# Side-chain requirements of a nanobody interface with a RelE/ParE family toxin

The surface covered by the nanobody was a largely helical face of a bacterial type II toxin-antitoxin system RelE/ParE family toxin, where nonpolar side chains lay among amides and charged groups.

Target sequence: MTYKIEILPSAWEDLKKIQDYYMIQFDLQTAKKVSNGIMNTIERLEDFPDSGSMTPDDWLNEQGYRMVISKKHVAIYRKIEDAIYIYHIADTQREYTKLFY

Starting nanobody sequence: ELQLVESGGGLVQAGGSLTVSCAASGRSISRFSMAWSRQAPGKERELVAGISIVGVTDYADTVKGRFTISRDNAKNTLYLQMNSLKPEDTAMYYCAADRDGLATGPNDYDYWGQGTQVTVSG

Backbone model:
């Protein structure tokens, strides 16, 4: 079964901030490579929705949240019916589960 | 598989305006960095404008201030608004998509349309 990916507004905003960071610190080409890489990792969930890991937050895990990692970034998602919703994208060294509180 | 089809080209007088469009099918363009490239007869292809997956734009110096790239992910369509057109803008205009963010030059894109001719007279 192939799942539909839904990037929520909060996750689009997160991705924009990540691209802006890399554009400032490096250049636009590096920023595109990073943001496209994150999106490619998310896309794999269409065919492998259960490939994500548990988060470090037990309550989020209980609510069905999982995460996938693209190098230095994590995308946090939940599978609901036949869709996958991407809630946040953050640096792996950030306290990313706090974005939900 | 992503397929790209350009339209909206034609003959326009110098100083005029024209919008070319790129309709995408098979895949959503929301996941791709997109670009417009152009090629005039006897010349090398050149990158005109690009837009990232989050909407950040970049332009060739020769068109900056006159051309605007935009994307409408809901309509799965890329646009190029061309104002203050010059005879030097005459070219076949190509829509292109870059999946991995690795494209650096006018020939490095993964998916291409067949082009739409823009001819600026006068």
């Amino acid at each position: 079964m192939t799942y539909k990916i839904e990037i929520l507004p909060s996750a689009w905003e997160d991705l924009k901030k990540i691209q802006d960071y890399y554009m400032i610190q490096f250049d636009l080409q590096t920023a595109k490579k990073v943001s496209n890489g994150i999106m490619n990792t998310i896309e794999r969930l269409e065919d492998f929705p259960d490939s994500g890991s548990m988060t470090p937050d037990d309550w989020l895990n209980e609510q069905g949240y999982r995460m996938v990692i693209s190098k230095k970034h994590v995308a946090i998602y939940r599978k609901i019916e036949d869709a996958i919703y991407i809630y946040h994208i953050a640096d792996t060294q950030r306290e990313y589960t706090k974005l939900f509180y | 598989e992503l397929q790209l089809v350009e339209s909206g080209g034609g003959l326009v007088q110098a100083g005029g305006s024209l919008t070319v469009s790129c309709a995408a099918s098979g895949r959503s363009i929301s996941r791709f960095s997109m670009a417009w490239s152009r090629q005039a007869p006897g010349k090398e292809r050149e990158l005109v404008a690009g837009i990232s997956i989050v909407g950040v734009t970049d332009y060739a110096d020769t068109v900056k201030g006159r051309f605007t790239i935009s994307r409408d992910n809901a309509k799965n369509t890329l646009y190029l608004q061309m104002n203050s057109l010059k005879p030097e803008d005459t070219a076949m205009y190509y829509c292109a998509a870059d999946r991995d963010g690795l494209a650096t030059g006018p020939n490095d894109y993964d998916y291409w349309g067949q082009g739409t001719q823009v001819t600026v007279s006068g």

Residues were numbered sequentially along each chain, without an antibody numbering scheme. Initially, the binder's CDR1 loop lay near target W12, M39 and E43, CDR2 covered the region around L15, Q19 and M23, and CDR3 followed the helix bearing Q29, N36 and N40. Each variant was built from the current lead, the best design up to that point, and compared with it. All structures and effects were computed, and none was measured experimentally.

## 1. V54A

The V54A variant was predicted to be a worse binder than the starting design. In CDR2, V54 had rested against target L15, K16 and Q19. Alanine probably filled this space less well, although no reliable pose was obtained to confirm it.

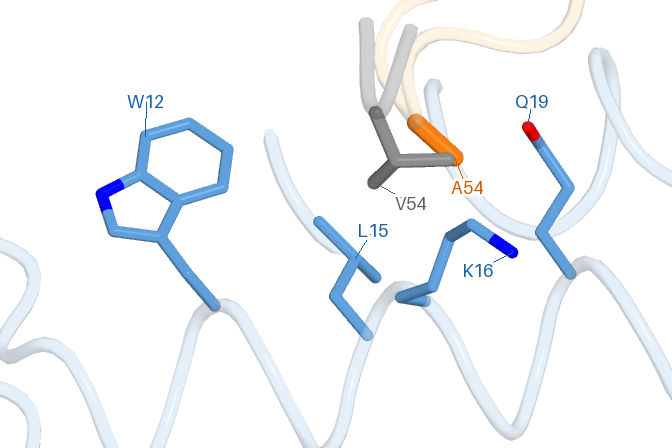
V54A laid onto the earlier design's pose, with the old side chain in gray, the new one in orange and target W12, L15, K16 and Q19 in blue. Throughout, dashed lines are the polar contacts of just the one model drawn; only those that persist from model to model count as bonds in the text.

## 2. R31F

R31F was judged a large gain for predicted binding. In CDR1, R31 had contacted target M39, hydrogen-bonded to N40 and formed a salt bridge with E43. Phenylalanine gave up the polar bonds but lay against M39 and E43 and also reached I5, suggesting that this patch rewarded a broad nonpolar surface more than charge pairing. Elsewhere, binder I53 exchanged target L15 and S35 for W12, and binder R99 lost its salt bridge to E43. This variant became the current lead.

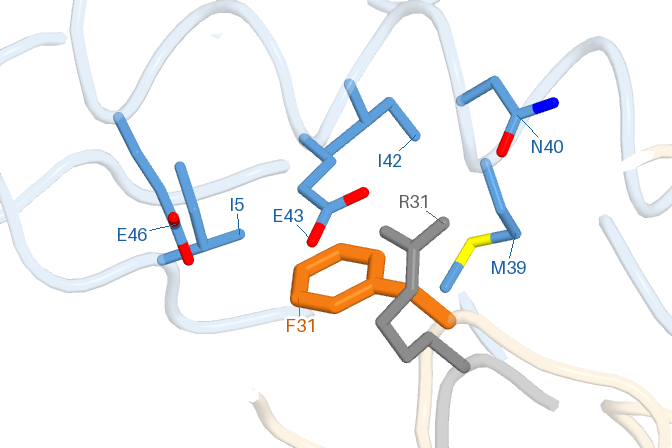
R31F beside target I5, M39, N40 and E43.

## 3. S52T+V56F

After S52T+V56F, the nanobody was expected to bind more tightly. Within CDR2, T52 kept the serine's hydrogen bond to target Q19 and its contact with K32, while adding packing against Q19. F56 met target M23 and L28, as valine had in the current lead. Both larger side chains may have fitted more closely, but this comparison could not apportion the credit. Both were carried forward with R31F.

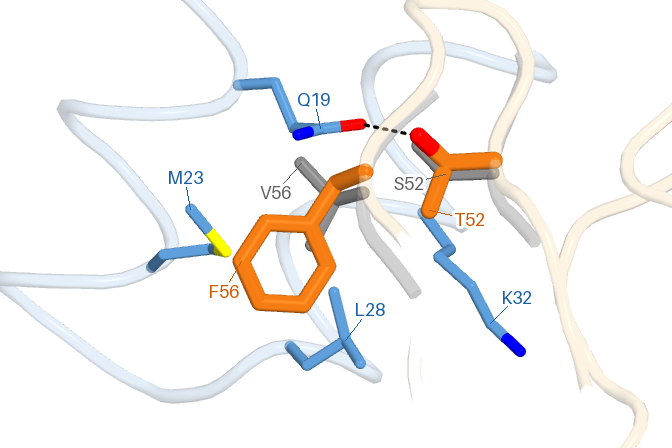
S52T+V56F with target Q19, M23, L28 and K32.

## 4. V54L

Variant V54L was classed as lowering predicted affinity. Leucine retained the valine's contacts with target L15, K16 and Q19 and extended to W12. However, binder T52 lost its hydrogen bond and packing with Q19, and the binder A103 backbone lost its bond to target Q29. The extra bulk apparently unsettled other parts of the interface.

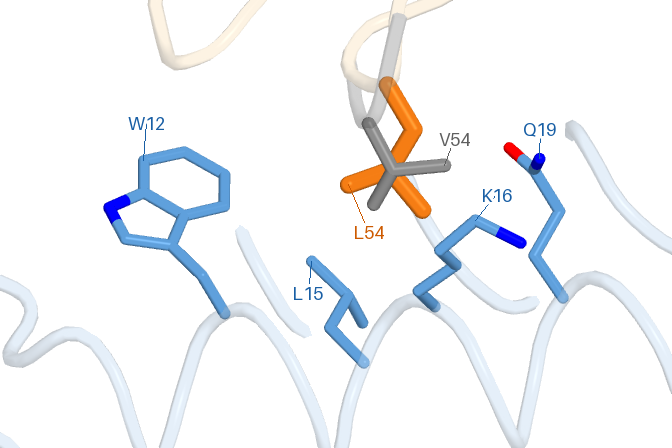
V54L among target W12, L15, K16 and Q19.

## 5. S33R+R99S

Predicted affinity for S33R+R99S was severely compromised. S33 in CDR1 had hydrogen-bonded to target N36, and the backbone of R99 in CDR3 to N36 and N40. The variant could not be placed with confidence. Crowding by arginine at the small serine's site was plausible, but the two mutations were not separated.

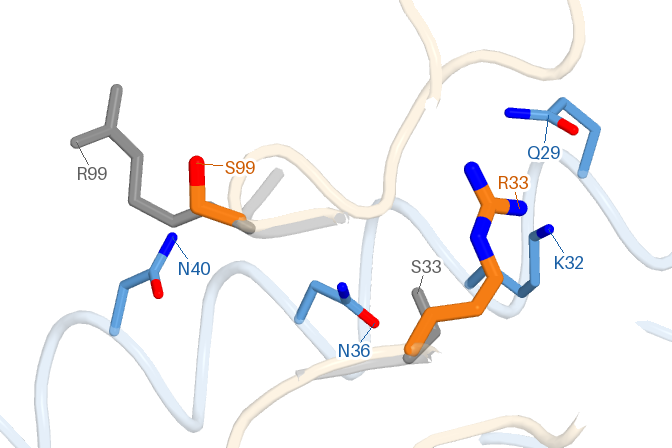
S33R+R99S laid onto the earlier design's pose, with target Q29, K32, N36 and N40.

## 6. T104Y

The T104Y variant was modelled as about as good a binder as the current lead. T104 in CDR3 had leaned on target Q29, whereas tyrosine only grazed it. That side-chain contact therefore seemed to contribute little, and threonine was retained.

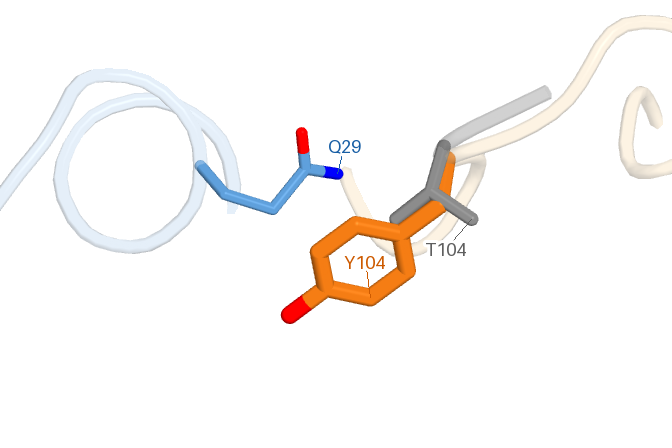
T104Y next to target Q29.

## 7. V54Y+G101Q

V54Y+G101Q amounted to a large loss for predicted binding. Binder V54 had sat against target L15, K16 and Q19, and the backbone of G101 in CDR3 had bonded to Q29. No dependable pose emerged. Tyrosine may have been too large, as leucine had seemed to be, or CDR3 may have needed the conformational freedom of glycine.

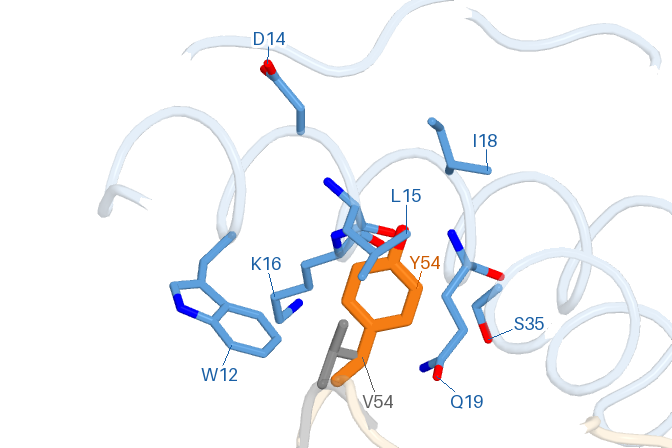
V54Y laid onto the earlier design's pose, near target W12, L15, K16, Q19 and S35.

## 8. F31R+V54L

After F31R+V54L, the nanobody was expected to bind far more loosely. The mutations removed the ring that had covered target I5, M39 and E43 and enlarged the side chain facing L15, K16 and Q19. The new contacts could not be reliably modelled, but the result agreed with the earlier single mutations, which had favored F31 over arginine and V54 over leucine.

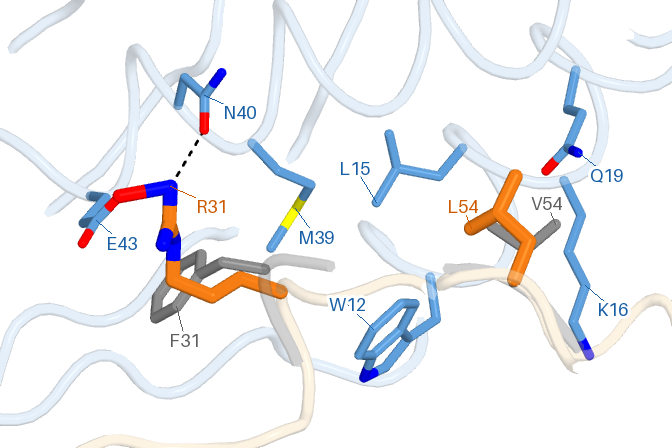
F31R+V54L with target L15, K16, Q19, M39, N40 and E43.

## 9. F31T

Variant F31T was computed to be strongly affinity-lowering. Threonine still met target M39 and E43 but no longer reached I5. Binder I53 also returned from target W12 to L15 and S35, as in the starting design. A short side chain seemed unable to replace the reach and nonpolar area of the ring.

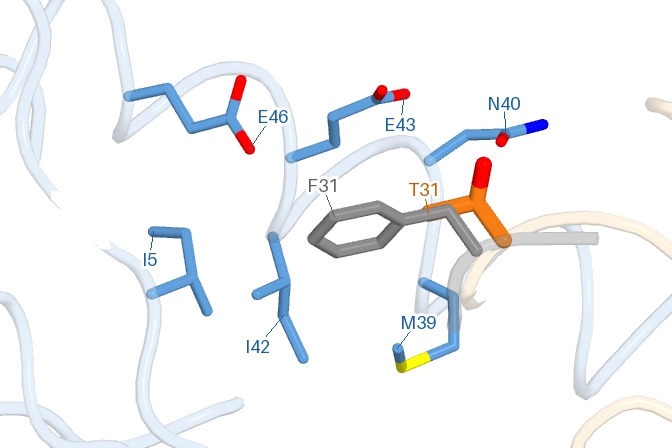
F31T facing target I5, M39, I42 and E43.

## 10. S33L

Modelled affinity for S33L was greatly reduced. The serine's hydrogen bond to target N36 disappeared, and leucine lay against K32 instead. Leucine has no hydroxyl to pair with an amide and needs more room, so either lost polarity or added bulk could have been responsible. Position 33 was thus sensitive even with binder R99 intact.

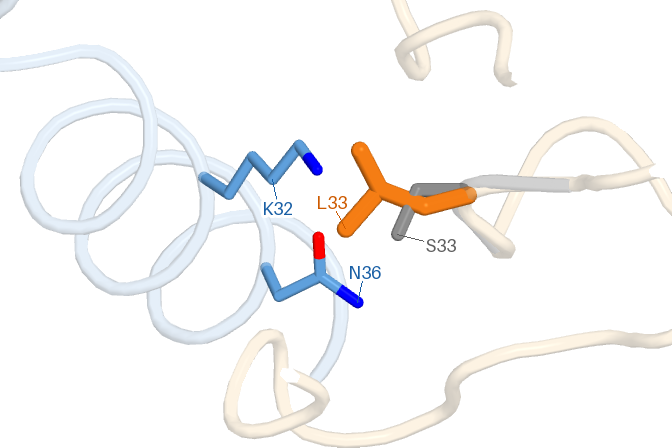
S33L beside target K32 and N36.

## 11. I53Q

The I53Q variant was predicted to bind the toxin less well than the current lead. I53 in CDR2 had nestled against target W12, N36 and M39. Glutamine stayed against M39 and formed a hydrogen bond to N36, but lost W12. The new bond apparently did not repay the lost nonpolar packing and the cost of removing an amide from water.

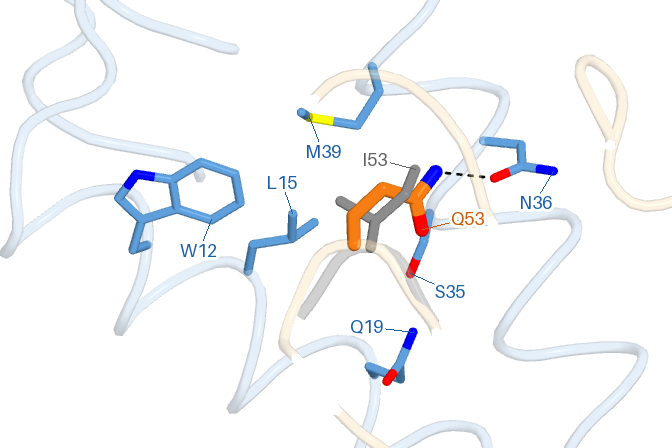
I53Q among target W12, L15, S35, N36 and M39.

## 12. T52A

T52A represented a loss for predicted binding. Threonine had hydrogen-bonded to target Q19 and pressed against both Q19 and K32, whereas alanine made only marginal contact with Q19. This suggested a role for the hydroxyl shared by serine and threonine, although packing was removed along with it.

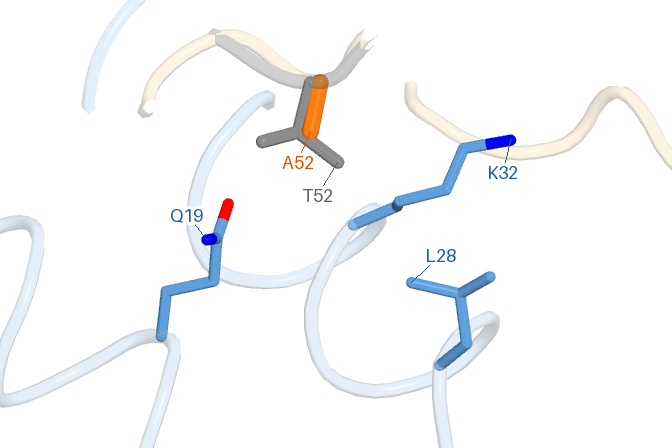
T52A with target Q19, L28 and K32.

## 13. I53W

After I53W, much looser binding was predicted. Isoleucine had fitted against target W12, N36 and M39, and the tryptophan variant yielded no trustworthy pose. The indole was probably too large for the site. Taken with I53Q, this implied that position 53 needed moderate size as well as nonpolar character.

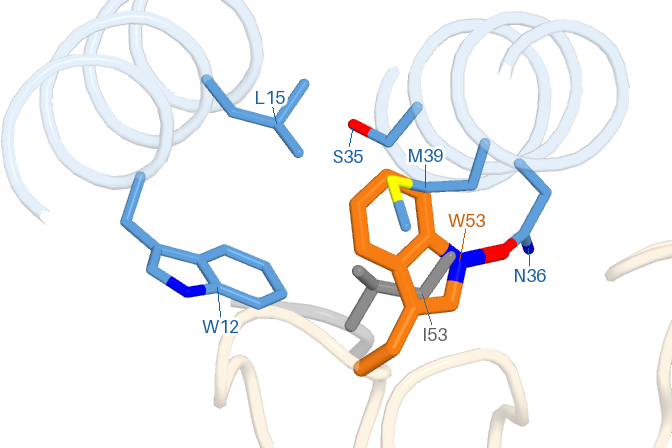
I53W near target W12, L15, S35, N36 and M39.

## 14. F56V

Variant F56V was annotated as lowering predicted affinity. Phenylalanine had spanned target M23 and L28, while valine in this model reached only M23. Because binder T52 remained, the reversion isolated a contribution from F56, whose ring presumably covered these nonpolar side chains more fully.

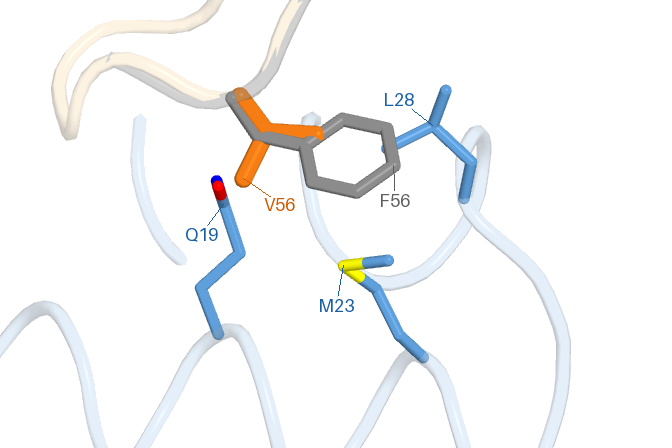
F56V alongside target Q19, M23 and L28.

## 15. F31N

Computed affinity for F31N was heavily compromised. F31 had lain across target I5, M39 and E43, and the placement of the asparagine variant was too uncertain to assign contacts. Like arginine and threonine, asparagine is polar and lacks a ring, which supported the inferred preference for a large hydrophobic group here.

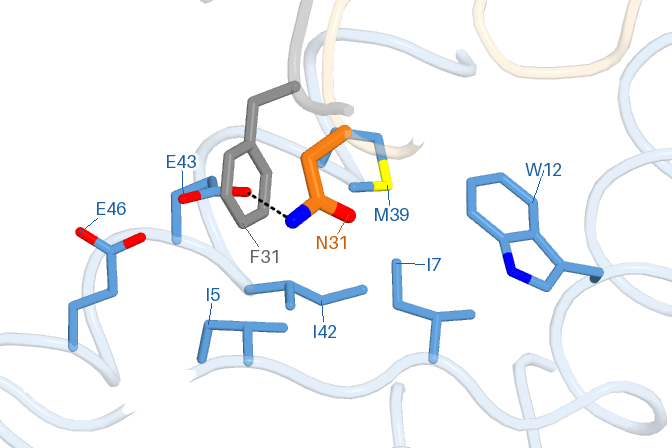
F31N with target I5, W12, M39, I42 and E43.

## 16. R27Y

The R27Y variant was modelled as a poorer binder than the current lead. R27 in CDR1 had formed a salt bridge with target E43, which tyrosine scarcely reached. Binder R99 gained a salt bridge to the same glutamate, but this apparently did not compensate for losing the positive charge at position 27.

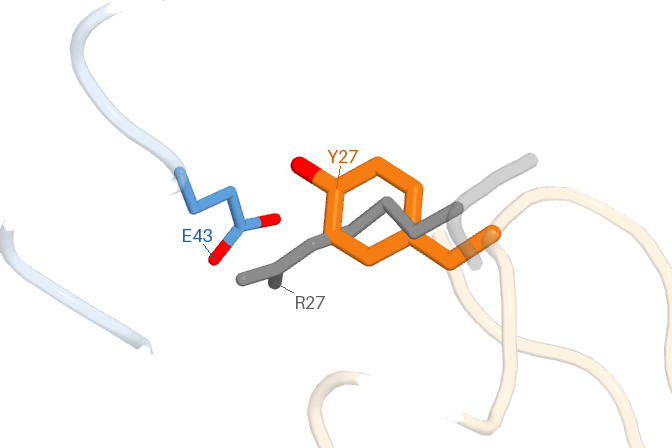
R27Y next to target E43.

## 17. V54P

V54P was assessed as a gain for predicted binding. Proline preserved the contacts with target L15, K16 and Q19 and added S35. Close to valine in size, its compact ring may have filled a site that alanine underfilled and leucine crowded, and its constrained backbone may also have steadied CDR2. P54 joined F31, T52 and F56 in the current lead.

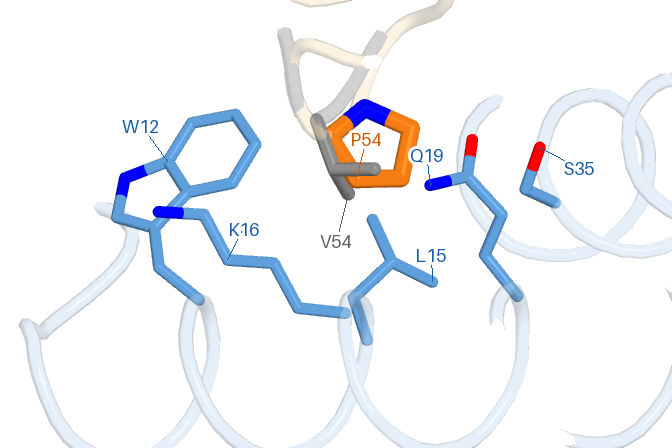
V54P among target W12, L15, K16, Q19 and S35.

## 18. R99Y

After R99Y, the nanobody was expected to bind much as before. Tyrosine kept the backbone hydrogen bond to target N36 and the packing against N40. It lost the backbone bond to N40 but gained packing and a hydrogen bond with E43. These changes seemed to offset one another, and arginine was kept.

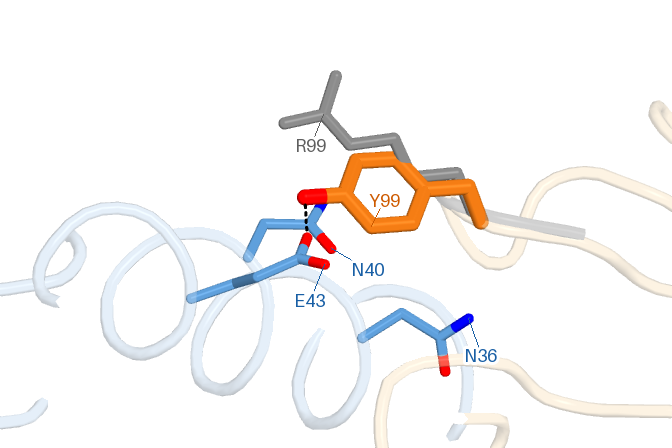
R99Y beside target N36, N40 and E43.

## 19. S30D

Predicted affinity for S30D was essentially unaltered. Aspartate at this CDR1 position rested against target W12 as serine had, and binder F31 picked up a contact with target I42. Neither the charge nor the added contact produced an evident net benefit, and the mutation was not carried forward.

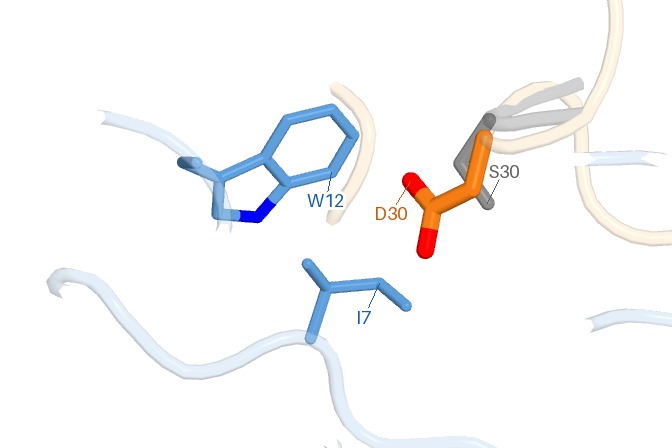
S30D near target I7 and W12.

## The final design and the preferences of the target

The best design overall was variant 17, which carried R31F+S52T+V54P+V56F. It was predicted to bind far better than the starting nanobody, and its interface was modelled with confidence.

Final nanobody sequence: ELQLVESGGGLVQAGGSLTVSCAASGRSISFFSMAWSRQAPGKERELVAGITIPGFTDYADTVKGRFTISRDNAKNTLYLQMNSLKPEDTAMYYCAADRDGLATGPNDYDYWGQGTQVTVSG

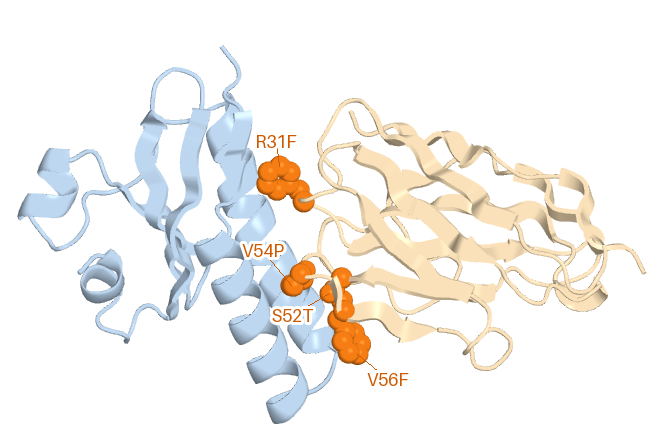
The whole final complex, with the target in pale blue, the binder in pale orange and the side chains that differ from the start as orange spheres.

The predictions favored nonpolar side chains matched in size to their sites. These were phenylalanine at binder position 31 over target I5, M39 and E43, isoleucine at 53 against W12 and M39, proline at 54 against L15, K16, Q19 and S35, and phenylalanine at 56 across M23 and L28. Around them, the models favored small hydroxyl-bearing residues at binder positions 33 and 52, paired with target N36 and Q19 respectively, and arginine at 27 opposite E43. CDR3 engaged target Q29, N36 and N40 largely through its backbone, and the single substitutions at binder positions 99 and 104, like that at 30, made little difference.

The predictions argued against polar residues at binder positions 31 and 53, smaller side chains at 52, 54 and 56, and loss of the charge at 27. They also disfavored added bulk at 33, 53 and 54, where this surface appeared to reward a close fit more than extra hydrophobic area.